# Mutating an antibody Fv against ribosomal protein uL29

The target is bacterial large ribosomal subunit protein uL29: MPKAKELRDQSKEELQALYTDLSKEIFELRNELKTTRKLEKPHLIQLKKRDRARVLTVLQEKKA

The starting Fv, with its heavy (HC) and light (LC) chains each numbered sequentially, is: VH: QVQLVQSGAEVKKPGASVKVSCKASGYNFLTYNMHWVRQAPGQGLEWMGRIFPRFGKKKYAPRLQDRVTMTRDTSTSTVYMELSSLRSEDTAVYYCARSELTDPSLDYWGQGTTVTVSS VL: DVVMTQSPLSLPVTLGQPASISCKSSQSLLDSEGINYLNWFQQRPGQSPRRLIYEASYRSSGVPDRFSGSGSGTDFTLKISRVEAEDVGVYYCMQSYSDLLTFGQGTRLEIK

The predicted pose of the binder on its target:
């Protein structure tokens, strides 16, 4: 897992791209669960949301 | 289907370098870490380091950081591990393995690449 | 570095009997959200390692339910309720709490 320190080394543009990718993956997992009623890793949506929240925190730090 | 396909076996002399590749398919290459783990004959598993392909950021095991280099090619979804100044104790099977960003649990492994270092 | 200590290192078991492998870490693997970053792997003879258990107790897809993981903090256990011939191999625990991943020494499971 990238720590907040590693995220702070990246540009806003790269962090925005990562945020977008994580959001797409969360959306796809929600659709998979809705369609098949099954996920291999039941916590995966929660874990990706945690990653995305950390990216958002660093993005907001860079706005200040 | 997640697949990690590694390059073929290598035989090297002491002092040389080796570069092993790992081609990923079946998932978003840019949002997962890729790790390298090696196993000397009859020995356990040793973590060598990882790369995050989106940023190209690396973390290396301290014992190896002066000799190991990890790179990636995002256009071919391939990671590379290069180990320089080879010694006989570097003889091992080298594995790539994928992990989630949040949970680095090495959920899929490549088939392994045997590197033999002999004088 | 987080040191991972497995016991036993060699585990001969009679077919159909239970097996238990201990893994202890030199520091807690439990995060503030209650996740234990402890993983178990199986390596059959001549094969790549295969993940069995992640987050201490979750089975990977395709892993039989006779495998279970338990524990928290520094003490973890992998159990096989009824050993089968295909379970022969070496079992490793690995911590993924630290940026520097570390494995236990391995436990060789054999049919006696």
């Amino acid at each position: 897992m990238p720590k907040a320190k590693e995220l702070r080394d990246q540009s806003k543009e790269e962090l925005q791209a990562l945020y977008t990718d994580l959001s797409k993956e969360i959306f796809e997992l929600r659709n998979e669960l809705k369609t098949t009623r099954k996920l291999e890793k039941p916590h995966l949506i929660q874990l990706k949301k945690r990653d995305r929240a950390r990216v958002l925190t660093v993005l907001q730090e860079k706005k200040a | 289907q997640v697949q990690l396909v590694q390059s073929g076996a290598e035989v090297k002399k002491p002092g040389a370098s080796v570069k092993v590749s790992c081609k990923a398919s079946g998932y978003n290459f840019l949002t997962y870490n890729m790790h390298w783990v090696r196993q000397a004959p009859g020995q356990g598993l040793e973590w060598m380091g990882r790369i995050f392909p989106r940023f190209g950021k690396k973390k290396y095991a301290p014992r190896l950081q002066d000799r190991v280099t990890m790179t990636r090619d995002t256009s071919t979804s391939t990671v590379y591990m290069e180990l320089s100044s080879l010694r006989s104790e570097d003889t091992a099977v080298y594995y790539c393995a994928r992990s989630e960003l949040t949970d680095p649990s090495l959920d899929y492994w490549g088939q392994g690449t045997t590197v033999t270092v002999s004088s | 570095d987080v040191v991972m200590t497995q016991s036993p290192l060699s585990l001969p078991v009679t077919l159909g009997q239970p097996a238990s492998i201990s893994c202890k870490s030199s520091q807690s693997l439990l995060d503030s959200e209650g996740i234990n970053y402890l993983n178990w792997f199986q390596q059959r003879p001549g094969q790549s390692p295969r993940r069995l258990i992640y987050e201490a107790s979750y089975r990977s897809s395709g892993v039989p339910d006779r495998f279970s993981g338990s524990g928290s903090g520094t003490d973890f256990t992998l159990k096989i309720s009824r050993v089968e011939a295909e379970d022969v191999g070496v079992y490793y625990c690995m911590q993924s709490y630290s940026d520097l991943l570390t494995f236990g020494q391995g436990t060789r499971l054999e049919i006696k």

All structures and binding effects here are computed predictions, not measurements.

## Step 1: LC Tyr37Asn

LC Tyr37, in CDR-L1, only grazes target Arg50. Following LC Tyr37Asn, predicted affinity is maintained relative to the starting design, our template.

The asparagine makes no lasting contact, so the ring probably contributes little. The template stays as it is.

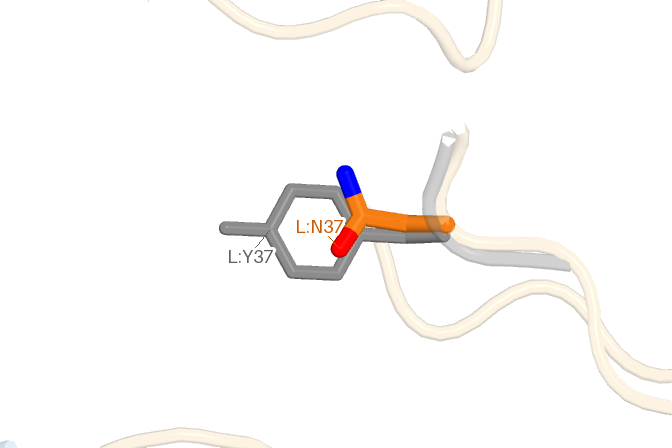
LC Tyr37Asn, with the old binder laid onto the new pose, the old side chain gray and the new one orange; target residues, blue in other close-ups, are too distant to appear. In every panel, a dashed line is a polar contact in that particular model; a bond that most other predictions lack is treated as absent in the text.

## Step 2: HC Leu30Ile/Pro104Ser and LC Tyr58Arg

HC Leu30 and Pro104 brush target Asp21 and Met1, respectively, while LC Tyr58 rests against target His43. The variant shows essentially unchanged predicted binding.

HC Ile30 remains marginal, HC Ser104 loses touch, and LC Arg58 only skims the histidine. Either these contacts matter little or adjustments elsewhere offset their loss. We keep the template.

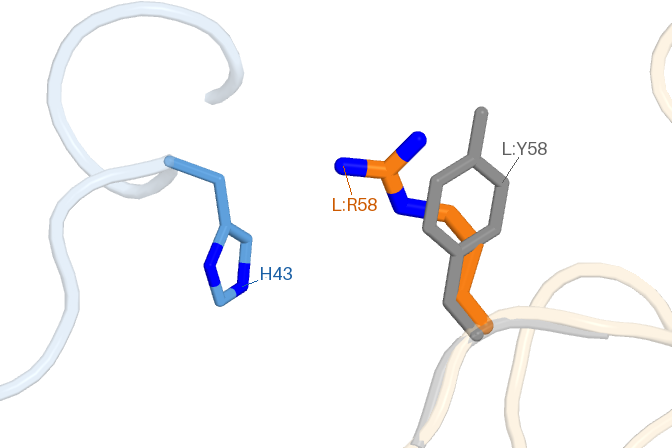
LC Tyr58Arg beside target His43, with the old binder laid onto the new pose.

## Step 3: HC Leu101Gln/Thr102Ser and LC Asp31Glu

In CDR-H3, HC Leu101 pairs its backbone with target Met1 and touches Pro2 and Asp51. HC Thr102 contacts target Met1 and Leu47 and hydrogen-bonds to Asp51; LC Asp31 has no steady partner. With these mutations, the binder's modelled grip is kept as it was.

HC Gln101 preserves the backbone pairing and HC Ser102 still bonds to target Asp51, which may explain the tolerance. Nothing is carried forward.

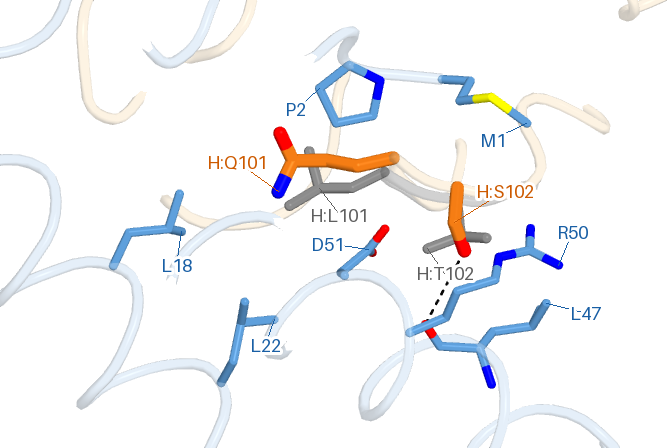
HC Leu101Gln/Thr102Ser among target Met1, Pro2, Leu47 and Asp51.

## Step 4: HC Asn28Tyr

HC Asn28, in CDR-H1, hydrogen-bonds to target Glu25. The computed result for tyrosine here is unaltered binding.

The ring lies against target Lys24 and Glu25, apparently trading a polar bond for packing of similar worth. The template keeps its asparagine.

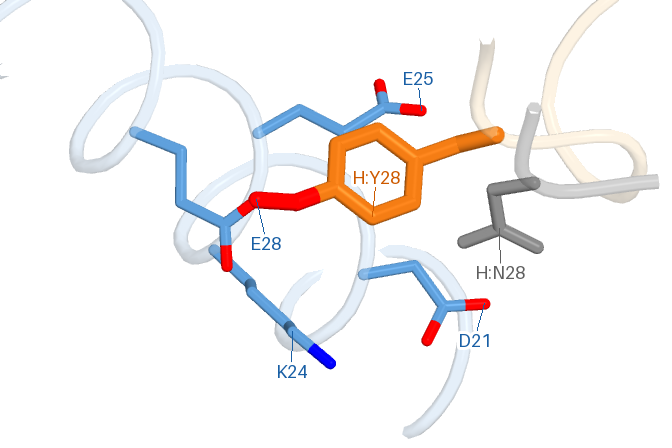
HC Asn28Tyr near target Lys24 and Glu25.

## Step 5: HC Thr31Leu/Asn33Leu

Further along CDR-H1, HC Thr31 sits against target Asp21 and Glu25, hydrogen-bonding to the latter, and HC Asn33 just reaches target Met1. Should both become leucine, recognition is predicted to improve.

HC Leu31 gives up the hydrogen bond but adds target Leu22 to its neighbours, while HC Leu33 settles on target Pro2. Burying more nonpolar surface is the likely benefit, though we cannot divide the credit. Both mutations enter the template.

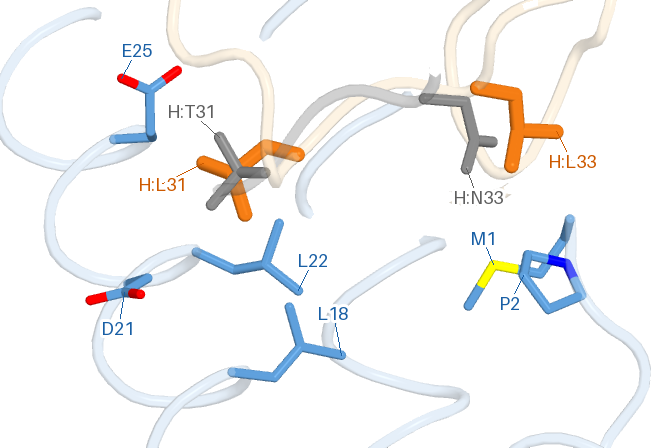
HC Thr31Leu/Asn33Leu with target Pro2, Asp21, Leu22 and Glu25.

## Step 6: HC Glu100Trp/Leu101Ala/Thr102Tyr

HC Glu100 touches target Leu44 and forms a salt bridge with Lys48, but lies near the like-charged Asp51. HC Leu101 contacts target Met1, Pro2 and Asp51, and HC Thr102 meets target Arg50 and bonds to Asp51. Following the triple mutation, predicted affinity falls sharply against the template.

No reliable pose emerges, so there are no new contacts to read. Two bulky rings and a shortened leucine may simply spoil the loop's fit. The variant is dropped.

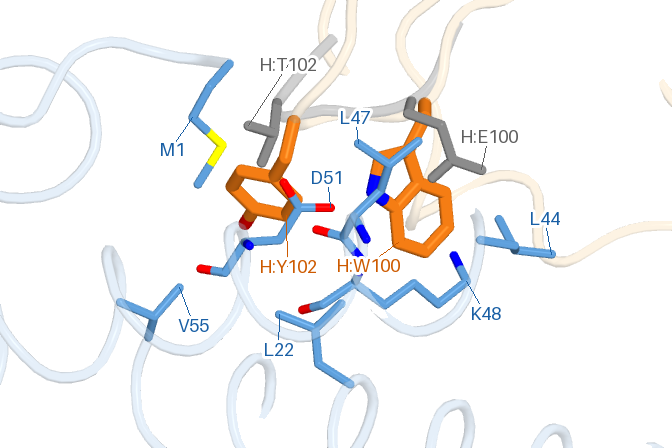
HC Glu100Trp/Thr102Tyr laid onto the earlier design's pose, near target Leu44, Leu47, Lys48 and Asp51.

## Step 7: HC Leu31Val/Leu33Thr and LC Leu30Val

HC Leu31 spans target Asp21, Leu22 and Glu25, HC Leu33 covers target Pro2, and LC Leu30 makes no stable contact. This variant shows reduced predicted binding.

HC Val31 no longer reaches target Leu22, and HC Thr33 lets go of target Pro2. The shorter, beta-branched side chains seem to undo the gains of step 5, so the leucines stay.

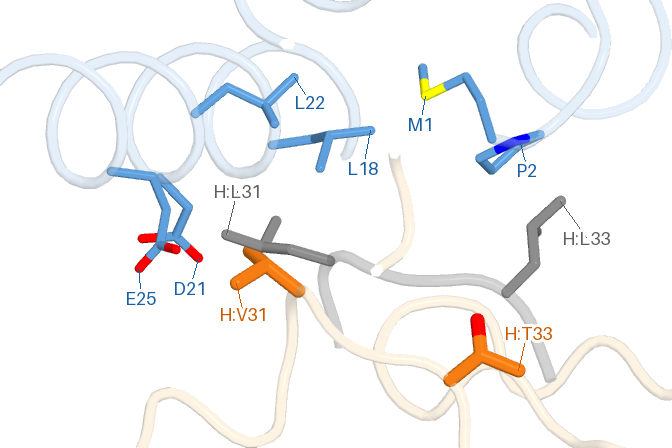
HC Leu31Val/Leu33Thr with target Pro2, Asp21, Leu22 and Glu25.

## Step 8: HC Phe55Tyr and LC Ser61Arg

HC Phe55, in CDR-H2, lies against target Gln10 and Leu18; LC Ser61, in CDR-L2, grazes target Glu40. The two mutations loosen the binder's modelled grip.

The pose shifts. HC Tyr55 leaves target Leu18 and hydrogen-bonds to the Glu14 backbone, while LC Arg61 bonds to the backbone of target Glu40. The added hydroxyl may draw the ring off its nonpolar seat, although the arginine could also be responsible. Neither is kept.

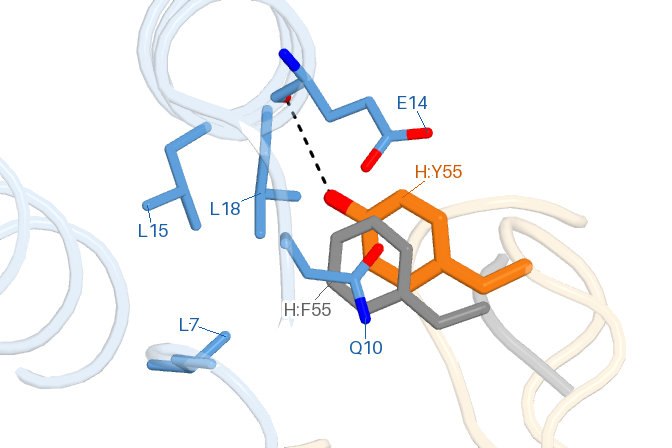
HC Phe55Tyr among target Gln10, Glu14 and Leu18.

## Step 9: HC Leu30Thr/Glu100Phe and LC Asp99Ser

HC Leu30 has no steady partner, HC Glu100 sits among target Leu44, Lys48 and Asp51, and LC Asp99 forms a salt bridge with target Lys3. The computation for this combination gives tighter binding.

HC Phe100 lies across target Leu44, Leu47 and Lys48, while HC Thr30 and LC Ser99 make no lasting contact. Covering the leucines and removing an acid beside target Asp51 plausibly outweigh the lost salt bridges, though this step isolates no single mutation. All three join the template.

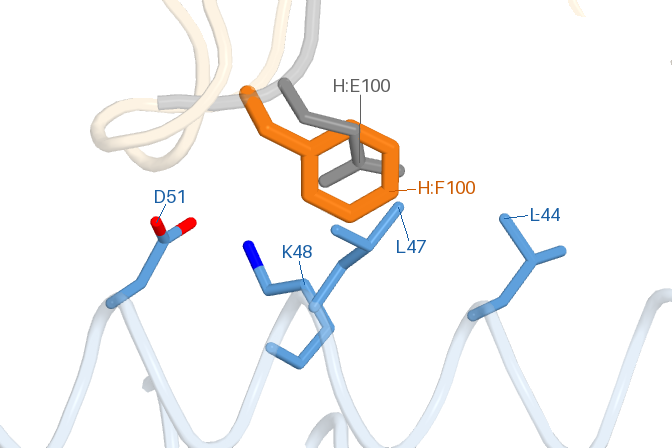
HC Glu100Phe with target Leu44, Leu47, Lys48 and Asp51.

## Step 10: HC Leu31Tyr/Asp103Phe

HC Leu31 still contacts target Asp21, Leu22 and Glu25, and HC Asp103 leans on target Leu47. Should both become aromatic, recognition is expected to deteriorate severely.

The variant cannot be placed with confidence. Crowding is a reasonable guess, but either ring could cause it. The template stands.

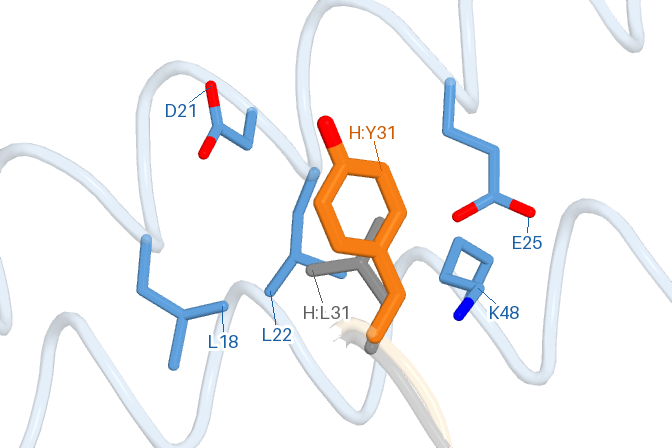
HC Leu31Tyr near target Asp21, Leu22 and Glu25.

## Step 11: HC Lys57Leu

HC Lys57, in CDR-H2, rests on target Glu6 and forms a salt bridge with Asp9. Following its replacement by leucine, predicted affinity increases over the template.

HC Leu57 keeps the packing and loses the salt bridge, so the contacts alone do not explain the gain. Perhaps an exposed ion pair fails to repay the cost of ordering and partly desolvating a lysine. The leucine is carried forward.

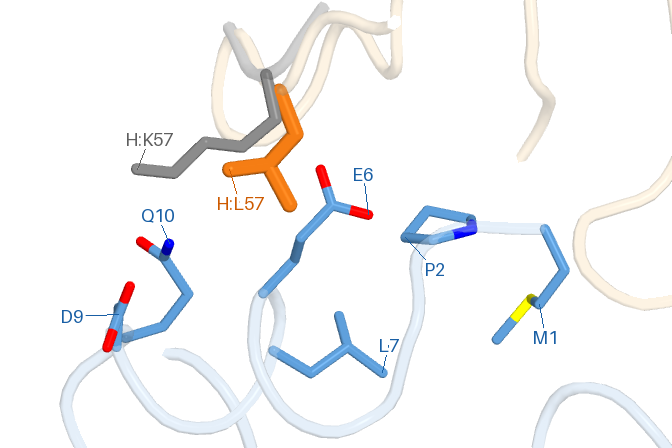
HC Lys57Leu beside target Glu6 and Asp9.

## Step 12: HC Leu31Gly

This mutation removes the side chain lying on target Asp21, Leu22 and Glu25. The glycine variant shows reduced binding in the prediction.

HC Gly31 makes a backbone hydrogen bond to target Lys48, but the packing is gone and the loop is probably more flexible. As a single change, this supports a contribution from HC Leu31 itself, which we retain.

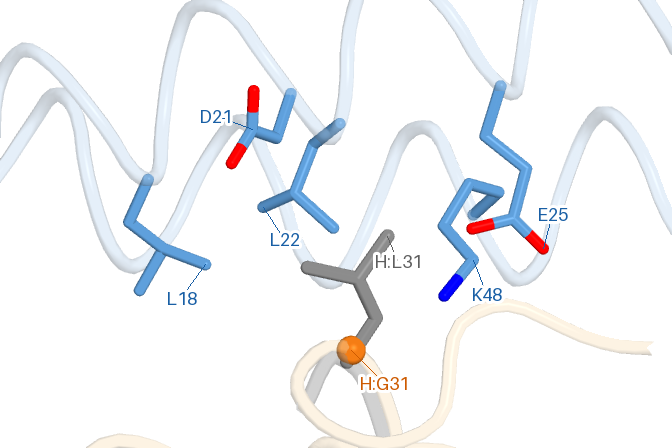
HC Leu31Gly with target Asp21, Leu22, Glu25 and Lys48.

## Step 13: HC Phe55Thr and LC Tyr58Asn

HC Phe55 now nestles among target Leu7, Gln10, Glu14, Leu15 and Leu18, and LC Tyr58 touches target His43. With both altered, the binder's predicted grip is greatly loosened.

The pose moves, HC Thr55 holds only target Gln10, and LC Asn58 disengages. Since LC Tyr58 is replaced without evident cost in step 2, the vacated leucine pocket is the likelier cause, though unproven. Both mutations are discarded.

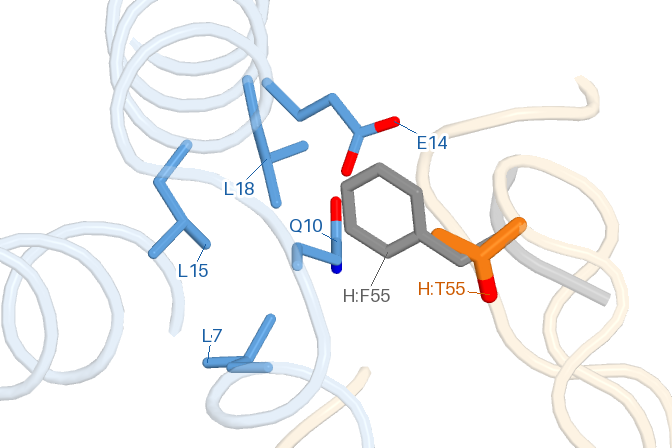
HC Phe55Thr among target Leu7, Gln10, Leu15 and Leu18.

## Step 14: HC Phe100Ser

HC Phe100 covers target Leu44, Leu47, Lys48 and Asp51 along one helix face. For serine here, computed binding is far weaker.

HC Ser100 finds no stable contact, and neighbouring HC Leu101 loses its hold on target Asp51. The ring thus appears both to bury nonpolar surface and to position CDR-H3. It remains in the template.

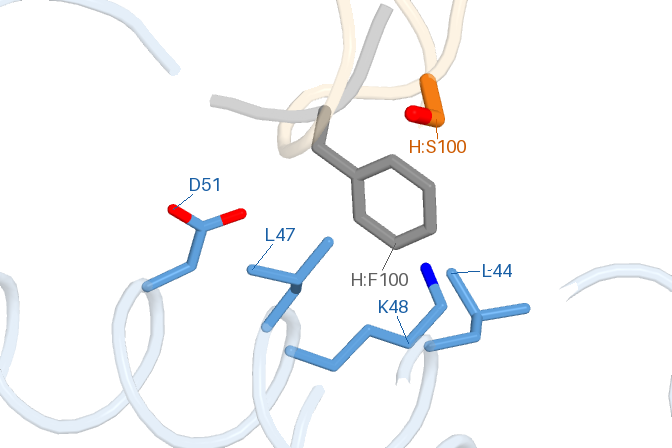
HC Phe100Ser facing target Leu44, Leu47, Lys48 and Asp51.

## Step 15: HC Arg54His

HC Arg54, in CDR-H2, lies along target Leu18 and forms a salt bridge with Asp21. Should histidine take its place, recognition is predicted to deteriorate.

HC His54 still touches the leucine but, being shorter and mostly neutral, makes no ion pair. That loss is the likely cause, and the arginine stays.

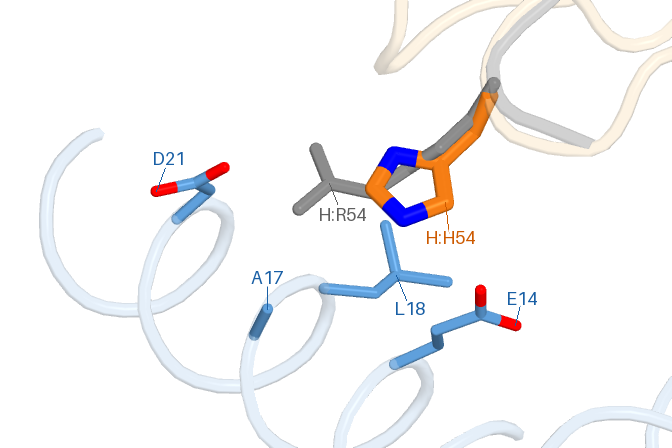
HC Arg54His near target Leu18 and Asp21.

## Step 16: HC Leu101Phe/Pro104Tyr

HC Leu101 holds target Asp51 through packing and a backbone hydrogen bond, while HC Pro104 has no regular partner. Following these mutations, predicted affinity decreases steeply from the template's.

HC Phe101 contacts target Pro2, Leu18 and Leu22 instead of Asp51, and HC Tyr104 rests on target Met1 and bonds to its backbone. Losing the aspartate anchor, or proline's restraint on the loop, may outweigh the new packing. Neither is adopted.

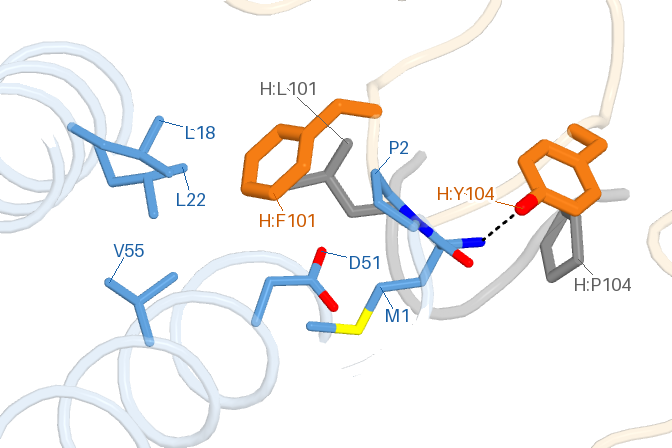
HC Leu101Phe/Pro104Tyr with target Met1, Pro2, Leu18, Leu22 and Asp51.

## Step 17: HC Arg54Ile

We return to HC Arg54, which spans target Leu18 and Asp21. The isoleucine variant shows reduced modelled binding.

Like histidine, HC Ile54 keeps the leucine contact and forfeits the salt bridge. Two chemically different replacements now suggest that this charge pair matters. The template is unchanged.

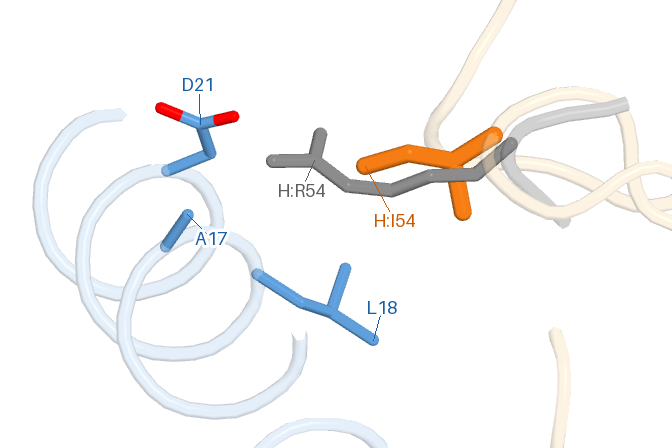
HC Arg54Ile beside target Ala17, Leu18 and Asp21.

## Step 18: HC Leu57Lys/Asp103Thr

HC Leu57 contacts target Glu6, and HC Asp103 contacts target Leu47. Mutating the pair loosens the predicted grip.

HC Lys57 regains its salt bridge with target Asp9 but leaves Glu6, while HC Thr103 stays on target Leu47. This agrees with the preference for leucine in step 11, though the threonine may contribute. The variant is set aside.

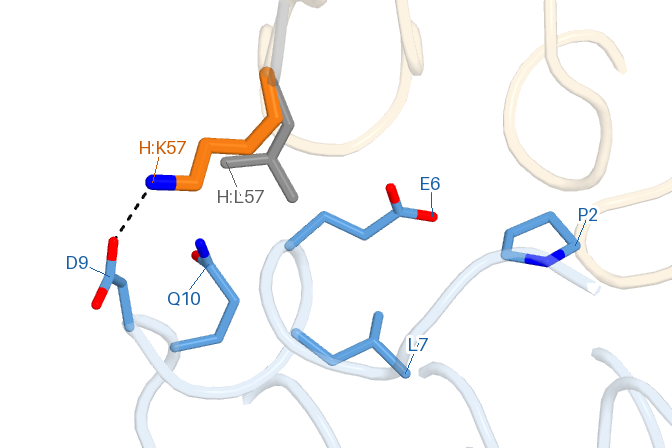
HC Leu57Lys near target Glu6 and Asp9.

## The final design

The best design carries HC Leu30Thr/Thr31Leu/Asn33Leu/Lys57Leu/Glu100Phe and LC Asp99Ser, from steps 5, 9 and 11. It is predicted to bind far better than the start, with a confidently modelled interface.

Its sequence is: VH: QVQLVQSGAEVKKPGASVKVSCKASGYNFTLYLMHWVRQAPGQGLEWMGRIFPRFGLKKYAPRLQDRVTMTRDTSTSTVYMELSSLRSEDTAVYYCARSFLTDPSLDYWGQGTTVTVSS VL: DVVMTQSPLSLPVTLGQPASISCKSSQSLLDSEGINYLNWFQQRPGQSPRRLIYEASYRSSGVPDRFSGSGSGTDFTLKISRVEAEDVGVYYCMQSYSSLLTFGQGTRLEIK

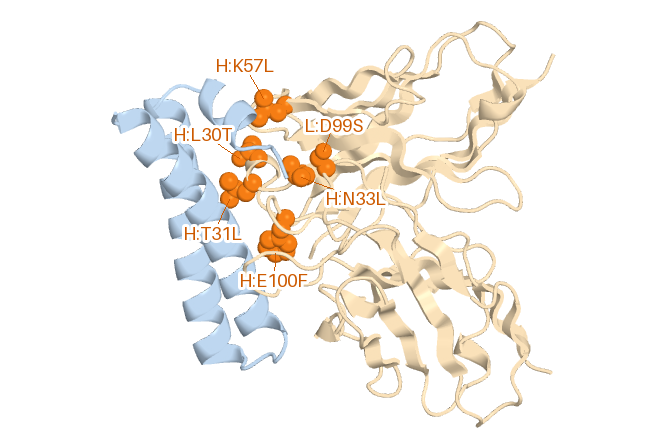
The final complex, with the target pale blue, the binder pale orange and side chains that differ from the start as orange spheres.

## What uL29 wants from a binder

The predictions favor well-fitted nonpolar side chains on the target's helical leucines: HC Phe100 on target Leu44 and Leu47, HC Leu31 reaching target Leu22, and HC Phe55 among target Leu7, Leu15 and Leu18. HC Leu33 adds cover for target Pro2. Single mutations support the first two, whereas HC positions 55 and 33 are tested only in combinations.

Among polar contacts, they favor HC Arg54 paired with target Asp21, and a CDR-H3 that hydrogen-bonds to target Asp51, with a small hydroxyl side chain at HC position 102. Salt bridges are not equally valuable: leucine outperforms lysine at HC position 57, and those to target Lys3 and Lys48 disappear in a step that improves predicted binding. The light chain lines target Glu40, His43 and Arg50, but shows no isolated gain.

The predictions argue against shrinking the nonpolar anchors, removing the charge at HC position 54 and, less certainly, adding a hydroxyl to HC Phe55. Bulk alone does not help either: every variant introducing two aromatic rings at once, with at least one in CDR-H3, is predicted to bind far more weakly.